# Redesigning a minibinder for a bacterial phosphatase

The target was 3-deoxy-D-manno-octulosonate 8-phosphate phosphatase from a Myxococcales bacterium.

Target sequence: MKTPPFHITRAQVAARASRVRLVLVDNDGTLTDGQCYYTARGEEMKVYSLRDGIGVQLLREAGVETAIVSREASEIAARRAETLKLPYTFLGVENKLEHLAQIEATTGFKRDVMAYMGDDVGDLEIMRALSAVSLVGTPADGHGLLRDHAHFISDKPGGHGAFRAFAEWLLAWRA

Starting binder: MRTRKEAARALAELIAEFLYEKGLHDEDGDPPSVDYTDSGGVFLEAEEETVDFLLSNPEFRRRKRERLR

Predicted complex (target, then binder):
Amino acid sequence: MKTPPFHITRAQVAARASRVRLVLVDNDGTLTDGQCYYTARGEEMKVYSLRDGIGVQLLREAGVETAIVSREASEIAARRAETLKLPYTFLGVENKLEHLAQIEATTGFKRDVMAYMGDDVGDLEIMRALSAVSLVGTPADGHGLLRDHAHFISDKPGGHGAFRAFAEWLLAWRA
Amino acid sequence: MRTRKEAARALAELIAEFLYEKGLHDEDGDPPSVDYTDSGGVFLEAEEETVDFLLSNPEFRRRKRERLR
């Protein structure tokens, strides 16, 4: 069951959706299912949804870019960003909220045009901050604390189309 | 002795080969998007059903053990 937008009206959702120019997204547990896939030699594999790639393309067609923001400095996440042709990628970010000023400086966008999607407690502080000025979402299997603060809760779990669902929801308000 | 990068490359190649052999490639005959990194990571982009098939398949698990021995 979807939770209604927290503390904002439908008119506010539409107004905020119309301003979005950048969607910040966590990698593990949001673009992936959060599972660790290892070989006996320690090689790591991350698995991404084709559906989420379509979500990135749909946003781009509407003038909205996507950027990965991850605490992990993952070469795999960097490769995903490269294949999606993302103009911005922020890896190895210890504290996402504290890094937000650097994201604004690098992209030239203000935070009130930045939507966010994340799945775990490391996303809580940045999601709270962005929920005040923009729109935030979480996958179906997102942490309970995030679900309490999200404007959108996807009906898809992380790595299984959750991001595309958020993208389509944002775009539906802009029509 | 195989490096992390060489092992990741071998795994990525096996995934591509295996899915192609099972008819799980795009309309142009290309394998699903799979690649590897210098530090020995593997990237896979596929439909959920394809991933479930791959990861649960006993033949794939056997070939992975053999290829990465």

All structures here were computed rather than measured, so read every effect on binding as a prediction.

## The binder's second strand and its surroundings

The first step combined Gly41→His and Phe43→Ile in the binder's second strand, which rendered it less sticky toward the target in the prediction. Neither the starting design nor this variant could be placed reliably on the target, so no contacts explained the decline.

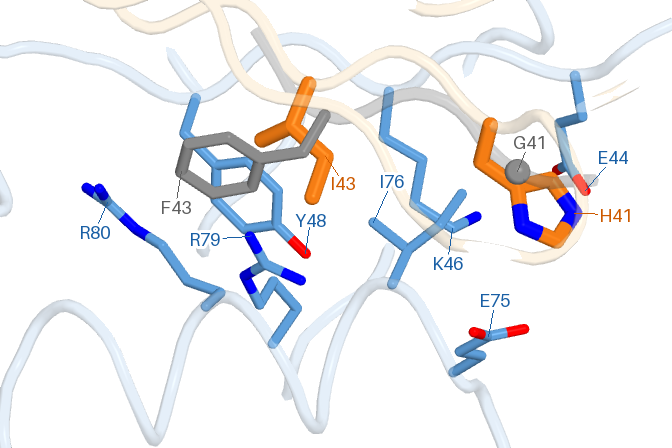
Gly41→His and Phe43→Ile with target Glu44, Tyr48, Ile76 and Arg79, showing old side chains in gray, new ones in orange and target residues in blue. Throughout, dashed lines are the polar contacts of just the one model drawn; the text goes by what most predictions agree on, which may be fewer bonds.

Upon Arg2→Glu near the N-terminus and Val42→Ile in the second strand, the complex was predicted to form about as readily as before. The pair reversed one charge and slightly enlarged a branched side chain, but the binding position remained uncertain. The starting design was kept.

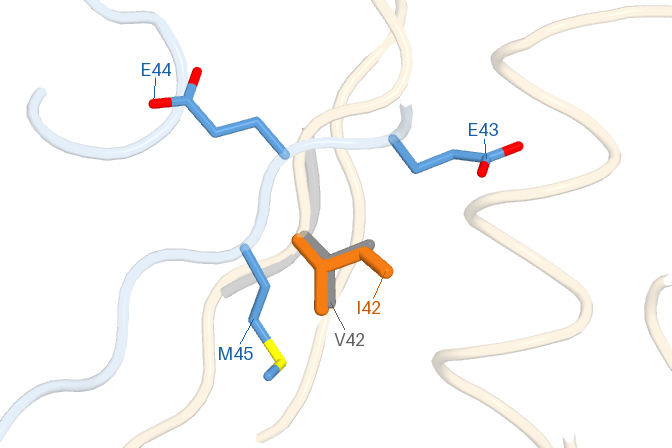
Val42→Ile with target Glu43, Glu44 and Met45.

With Ala8→Phe in the first helix and Ser39→Ala in the loop between the strands, computed affinity declined relative to the starting design. These replacements added a bulky ring and removed a hydroxyl group. With no dependable model of the complex, the cause stayed unclear, and both were dropped.

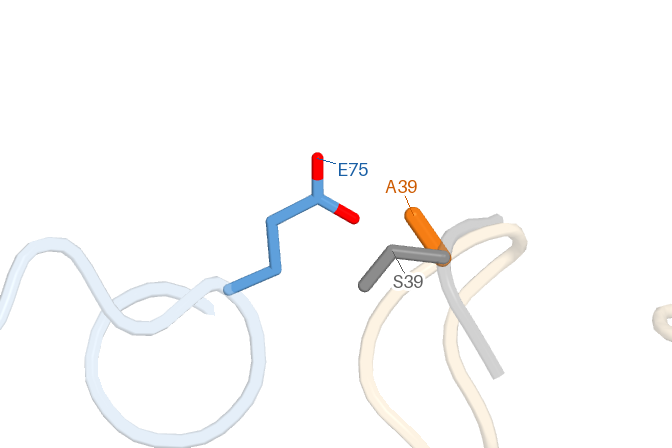
Ser39→Ala with target Glu75.

## Around target Leu50, Arg51 and His160

The next step paired Asp26→Ile in a loop with Glu48→Arg in the second helix, and it helped predicted binding greatly. For the first time, the binder took up a well-defined position. Its Arg48 rested against target His160, while Ile26 made no lasting contact with the target.

Removing two acidic groups may have suited a surface that carries several glutamates, and arginine's long side chain can lie along a histidine ring. Neither replacement was tested alone, however. Both were carried forward in what became the best design so far.

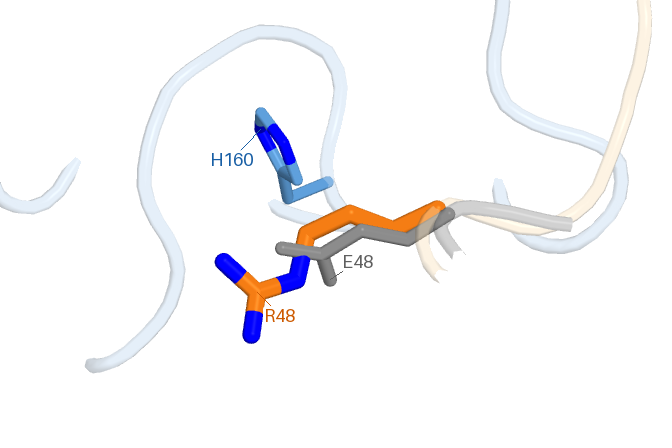
Glu48→Arg with target His160.

Arg4→His in the first helix, together with Phe43→Ile, left the binder no more or less sticky in the model. Arg4 had leaned on target Glu43, whereas His4 lay against target Arg41. Ile43 kept the phenylalanine's contacts with target Tyr48, Ile76, Arg79 and Arg80 but lost Thr83, suggesting that a smaller hydrophobic group could cover most of this patch. The pair was not kept.

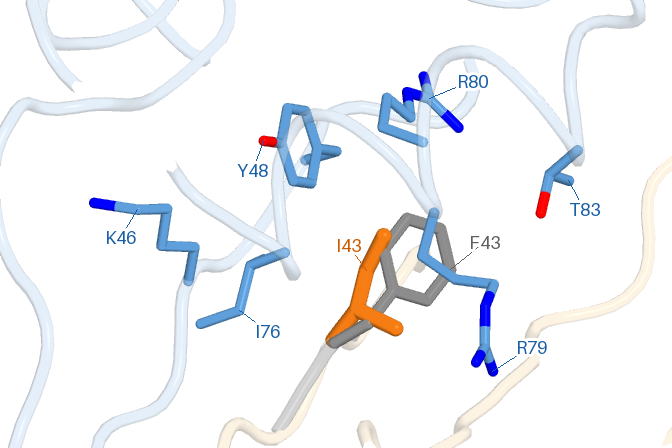
Phe43→Ile with target Tyr48, Ile76, Arg79, Arg80 and Thr83.

After the loop replacements Pro31→Gln and Glu47→Asp, the complex was expected to form less readily. Binder position 31 only grazed target Leu50 with either residue. Glu47 had packed against Leu50 and formed a salt bridge with target Arg51, but Asp47, one carbon shorter, merely brushed them. Lost reach was a plausible cause, although removing the proline could also have loosened its loop.

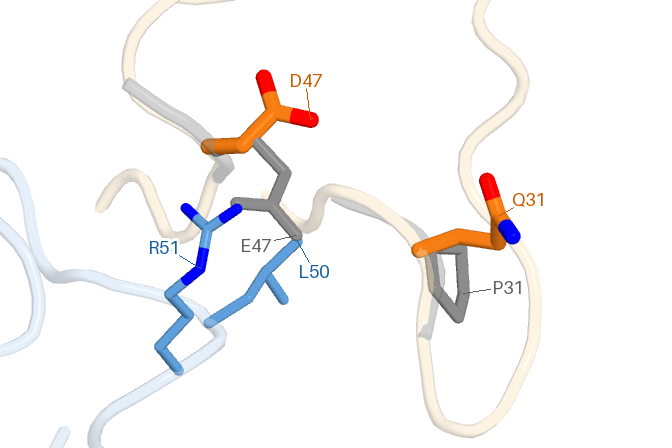
Pro31→Gln and Glu47→Asp with target Leu50 and Arg51.

When Glu47→Asp came with Lys64→Met in the third helix, computed affinity fell below that of the best design so far. Asp47 again lacked the salt bridge and hardly reached target Leu50. Lys64 had skimmed target Tyr38 and Thr39, and Met64 skimmed only Thr39. Two declines sharing Asp47 suggested that glutamate fitted better here, without proving it. Neither pair was kept.

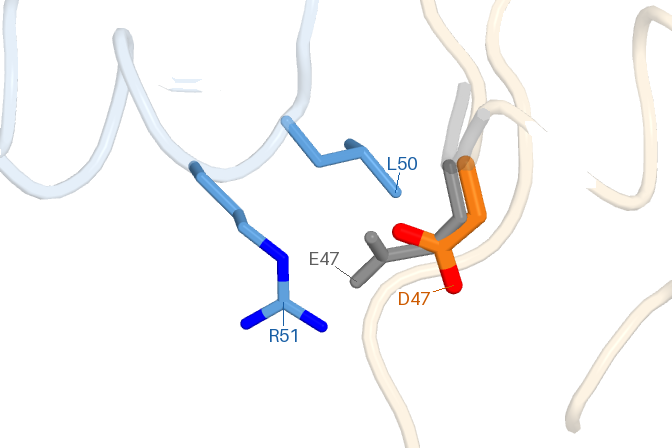
Glu47→Asp with target Leu50 and Arg51.

## Target Arg41, Glu43 and the patch at Ile76

Arg4→Leu with Gly41→Thr severely hindered predicted binding. The binder no longer had a reliable position, and the pair was discarded. Leucine offered no polar partner for target Glu43, where Arg4 had rested. The binder's Gly41 had sat just within reach of target Glu44 and Ile76, perhaps leaving little room for a side chain.

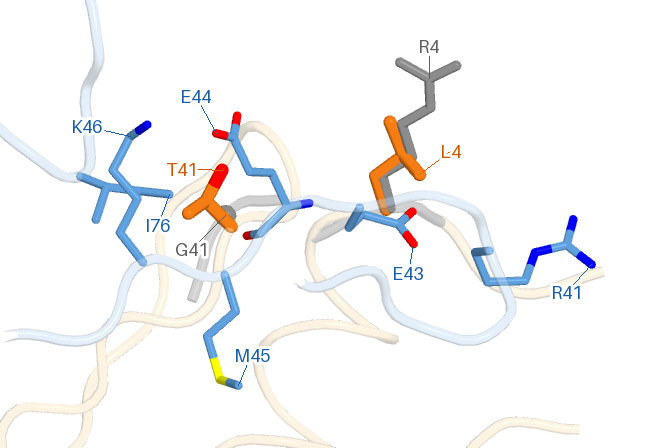
Arg4→Leu and Gly41→Thr, overlaid on the earlier design's pose, with target Arg41, Glu43, Glu44 and Ile76.

Combining Arg4→His, Glu47→Asp and Lys64→Met made the binder stickier in the prediction. His4 now formed a hydrogen bond with target Glu43, where arginine had only packed. Asp47 still just grazed target Leu50, Met64 had no steady contact, and the binder's Ala46 lost a backbone hydrogen bond to Leu50.

The other two replacements had fared worse without His4, so histidine accounted for the difference in this setting, probably through its new bond. It had not made that bond in the earlier step with Ile43. All three replacements entered the best design so far.

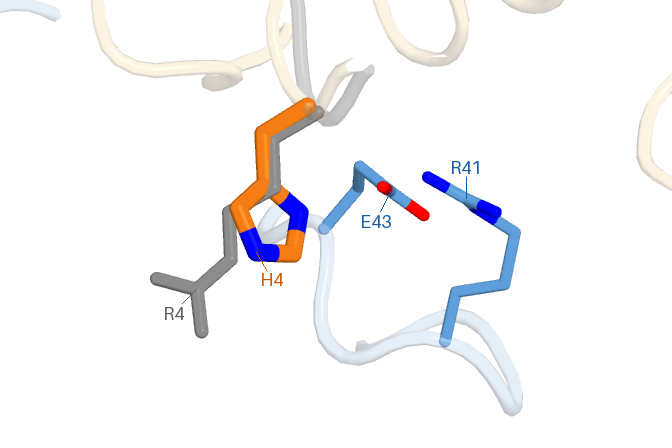
Arg4→His with target Arg41 and Glu43.

Upon Phe43→Trp and Asp47→Gly, the complex was predicted to form far less readily, and its geometry became uncertain. Phe43 had nestled among target Tyr48, Ile76, Arg79, Arg80 and Thr83, where tryptophan's double ring may have been too large. Glycine removed a light touch on target Leu50 and may have made the loop floppier. Both were set aside.

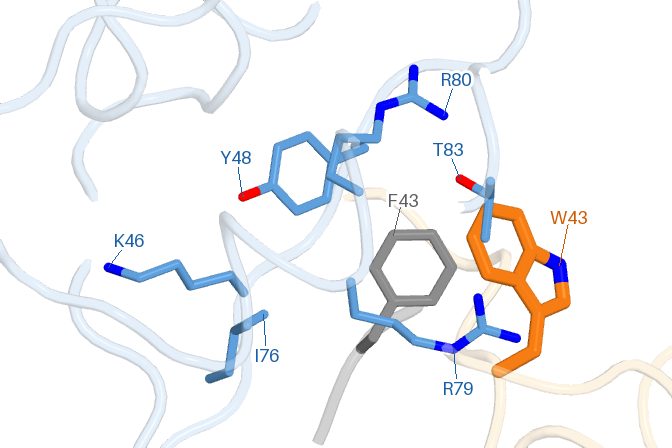
Phe43→Trp, overlaid on the earlier design's pose, with target Tyr48, Ile76, Arg79, Arg80 and Thr83.

With Arg2→Phe, His4→Leu and Phe43→Met, computed affinity dropped far below that of the best design so far. Phe2 preserved a backbone hydrogen bond to target Arg41, but Leu4 could not replace histidine's bond to target Glu43. Met43 held on to target Tyr48, Ile76 and Arg80 while losing Arg79 and Thr83. The binder's Leu68 also came away from target Thr39. Any of these losses could have contributed, and the variant was dropped.

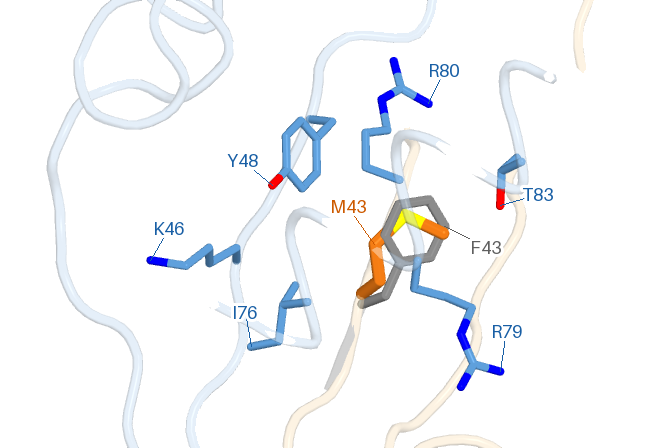
Phe43→Met with target Tyr48, Ile76, Arg79, Arg80 and Thr83.

His4→Phe, along with Asp35→Ser in the first strand, was a major hindrance to predicted binding. No trustworthy placement remained, and neither replacement was kept. Phenylalanine lacked the ring nitrogens that let His4 bond to target Glu43, while uncharged serine could not reproduce Asp35's salt bridge with target Arg79. Two polar anchors had been removed at once, so their shares could not be separated.

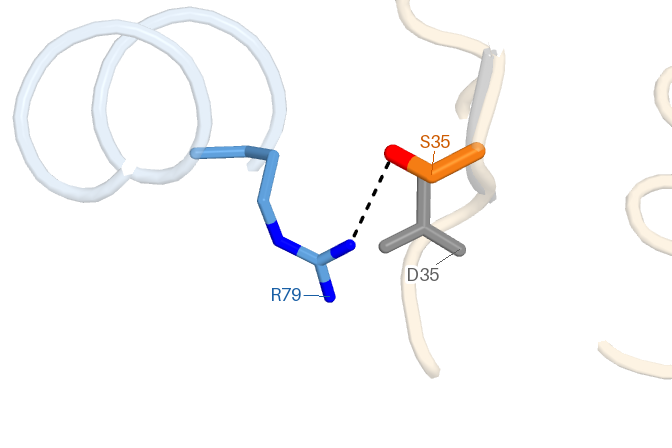
Asp35→Ser with target Arg79.

His4→Tyr and Leu11→Tyr, both in the first helix, rendered the modelled binder much less sticky. Despite its hydroxyl, Tyr4 only brushed target Arg41 and Glu43, without the hydrogen bond. Tyr11 pressed against target Thr39, which Leu11 had scarcely reached, but the binder's Leu68 lost its own contact there. The ring may simply have displaced an existing partner. This pair was also dropped.

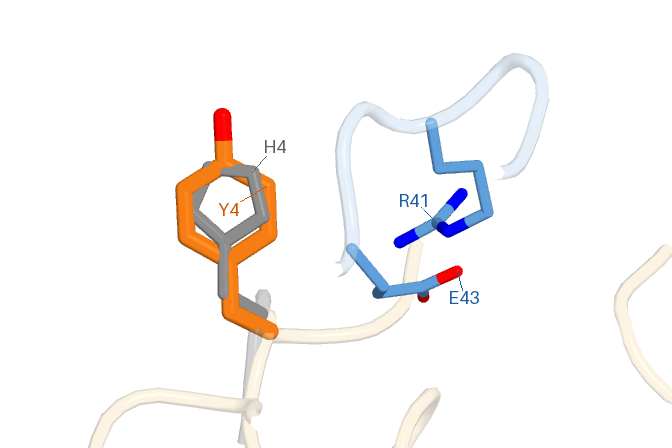
His4→Tyr with target Arg41 and Glu43.

After Asp30→Asn in a loop and Phe43→Ile, the complex was expected to form more readily. Asn30 lightly touched target Leu50, whereas Asp30 had made no steady contact. Ile43 packed against target Tyr48, Ile76 and Arg79, giving up Arg80 and Thr83. The binder's Asp38 lost a backbone hydrogen bond to target Glu75 and ended up near that residue's like charge.

These contacts did not explain the gain, and neither replacement could be credited alone. Both joined the best design so far.

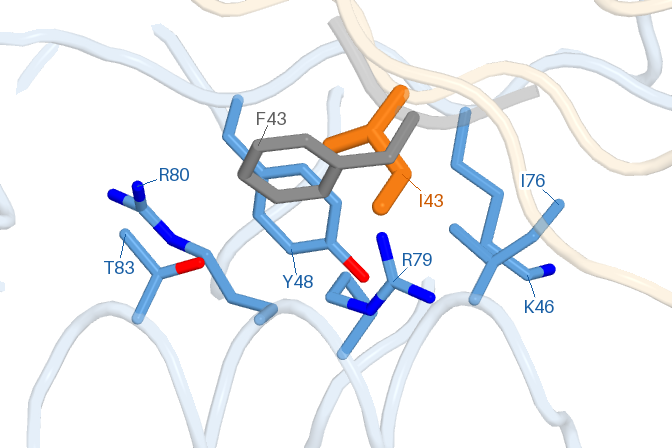
Phe43→Ile with target Tyr48, Ile76, Arg79, Arg80 and Thr83.

## Along the target from Thr39 to Lys46

With Val42→Phe in the second strand and Leu68→Val in the third helix, computed affinity declined sharply. The binder could no longer be positioned with confidence, and the pair was rejected. Val42 had packed against target Met45 and made backbone hydrogen bonds with target Glu44 and Lys46. A large ring may have disturbed that strand pairing, while the shorter Val68 may have failed to reach target Thr39 as leucine had.

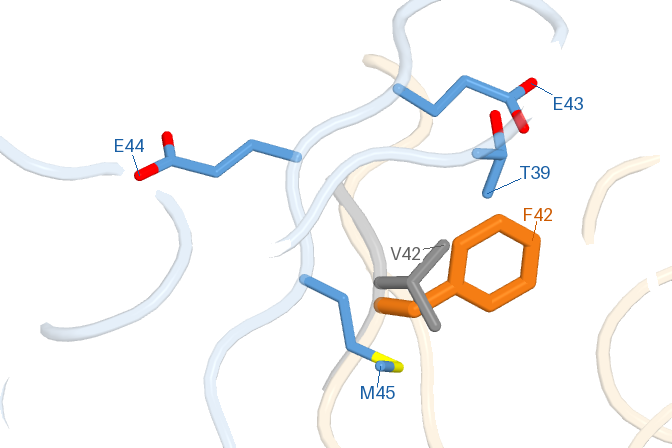
Val42→Phe with target Thr39, Glu43, Glu44 and Met45.

Arg2→Met, made alone, helped predicted binding. Met2 retained the backbone hydrogen bond to target Arg41, and the binder's Thr3 gained another to the same residue. Removing a positive charge beside that arginine may have let the N-terminus settle closer. Glutamate and phenylalanine had removed this charge too, but only alongside other replacements that could have masked a benefit. Met2 was kept.

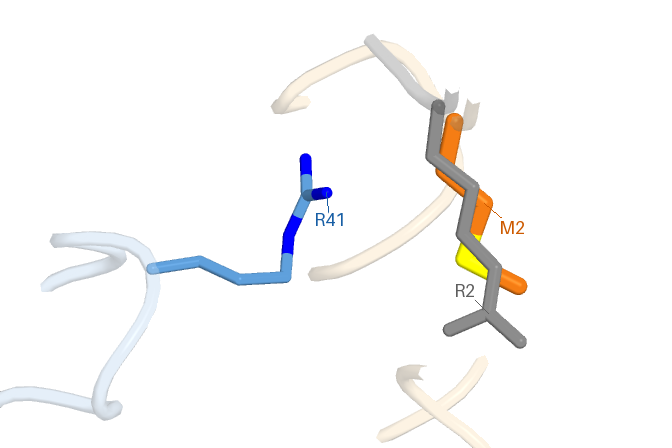
Arg2→Met with target Arg41.

## The whole interface

That variant was the best overall, with a confidently modelled interface and far better predicted binding than the start. It carried Arg2→Met, Arg4→His, Asp26→Ile, Asp30→Asn, Phe43→Ile, Glu47→Asp, Glu48→Arg and Lys64→Met.

Final binder: MMTHKEAARALAELIAEFLYEKGLHIEDGNPPSVDYTDSGGVILEADRETVDFLLSNPEFRRRMRERLR

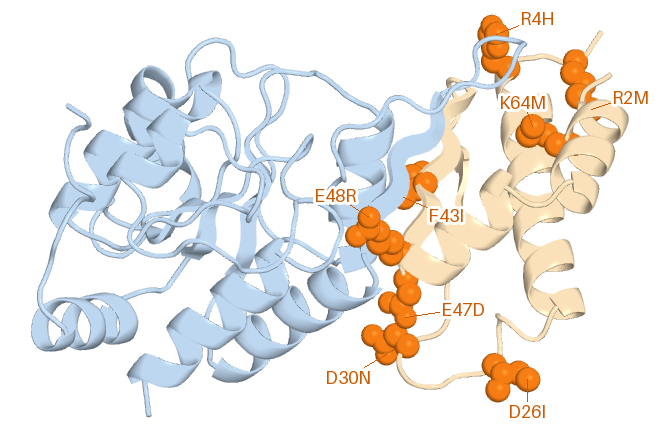
The final complex, with the target in pale blue, the binder in pale orange and side chains that differ from the start as orange spheres.

The predictions favored a binder that paired its strand with the target's, through backbone hydrogen bonds from binder Val42, Leu44 and Ala46 to target Glu44, Lys46 and Tyr48. Moderately sized hydrophobic side chains supported that pairing. Binder Val42 and Leu44 covered target Met45, while isoleucine or phenylalanine at position 43 sat against target Tyr48, Ile76 and Arg79. Binder Val51, Leu55 and Leu68 packed on target Val47, Tyr37 and Thr39, respectively.

Around this core, the favored design matched acids to the target's arginines: Asp35 to Arg79, Glu45 to Arg80 and Asp47 to Arg51, a bridge that aspartate made in the final model despite missing it earlier. Hydroxyl-bearing Thr37 and Ser39 bonded to target Glu75, and binder Arg48 lay against target His160. At the N-terminus, the predictions preferred methionine over arginine at position 2, and histidine at position 4 facing target Glu43.

The models argued against leucine, phenylalanine or tyrosine at binder position 4, side chains added at Gly41, phenylalanine at 42, tryptophan or methionine at 43, and loss of Asp35 or of Leu68's contact. Each of those warnings came from combined replacements, so none was established on its own.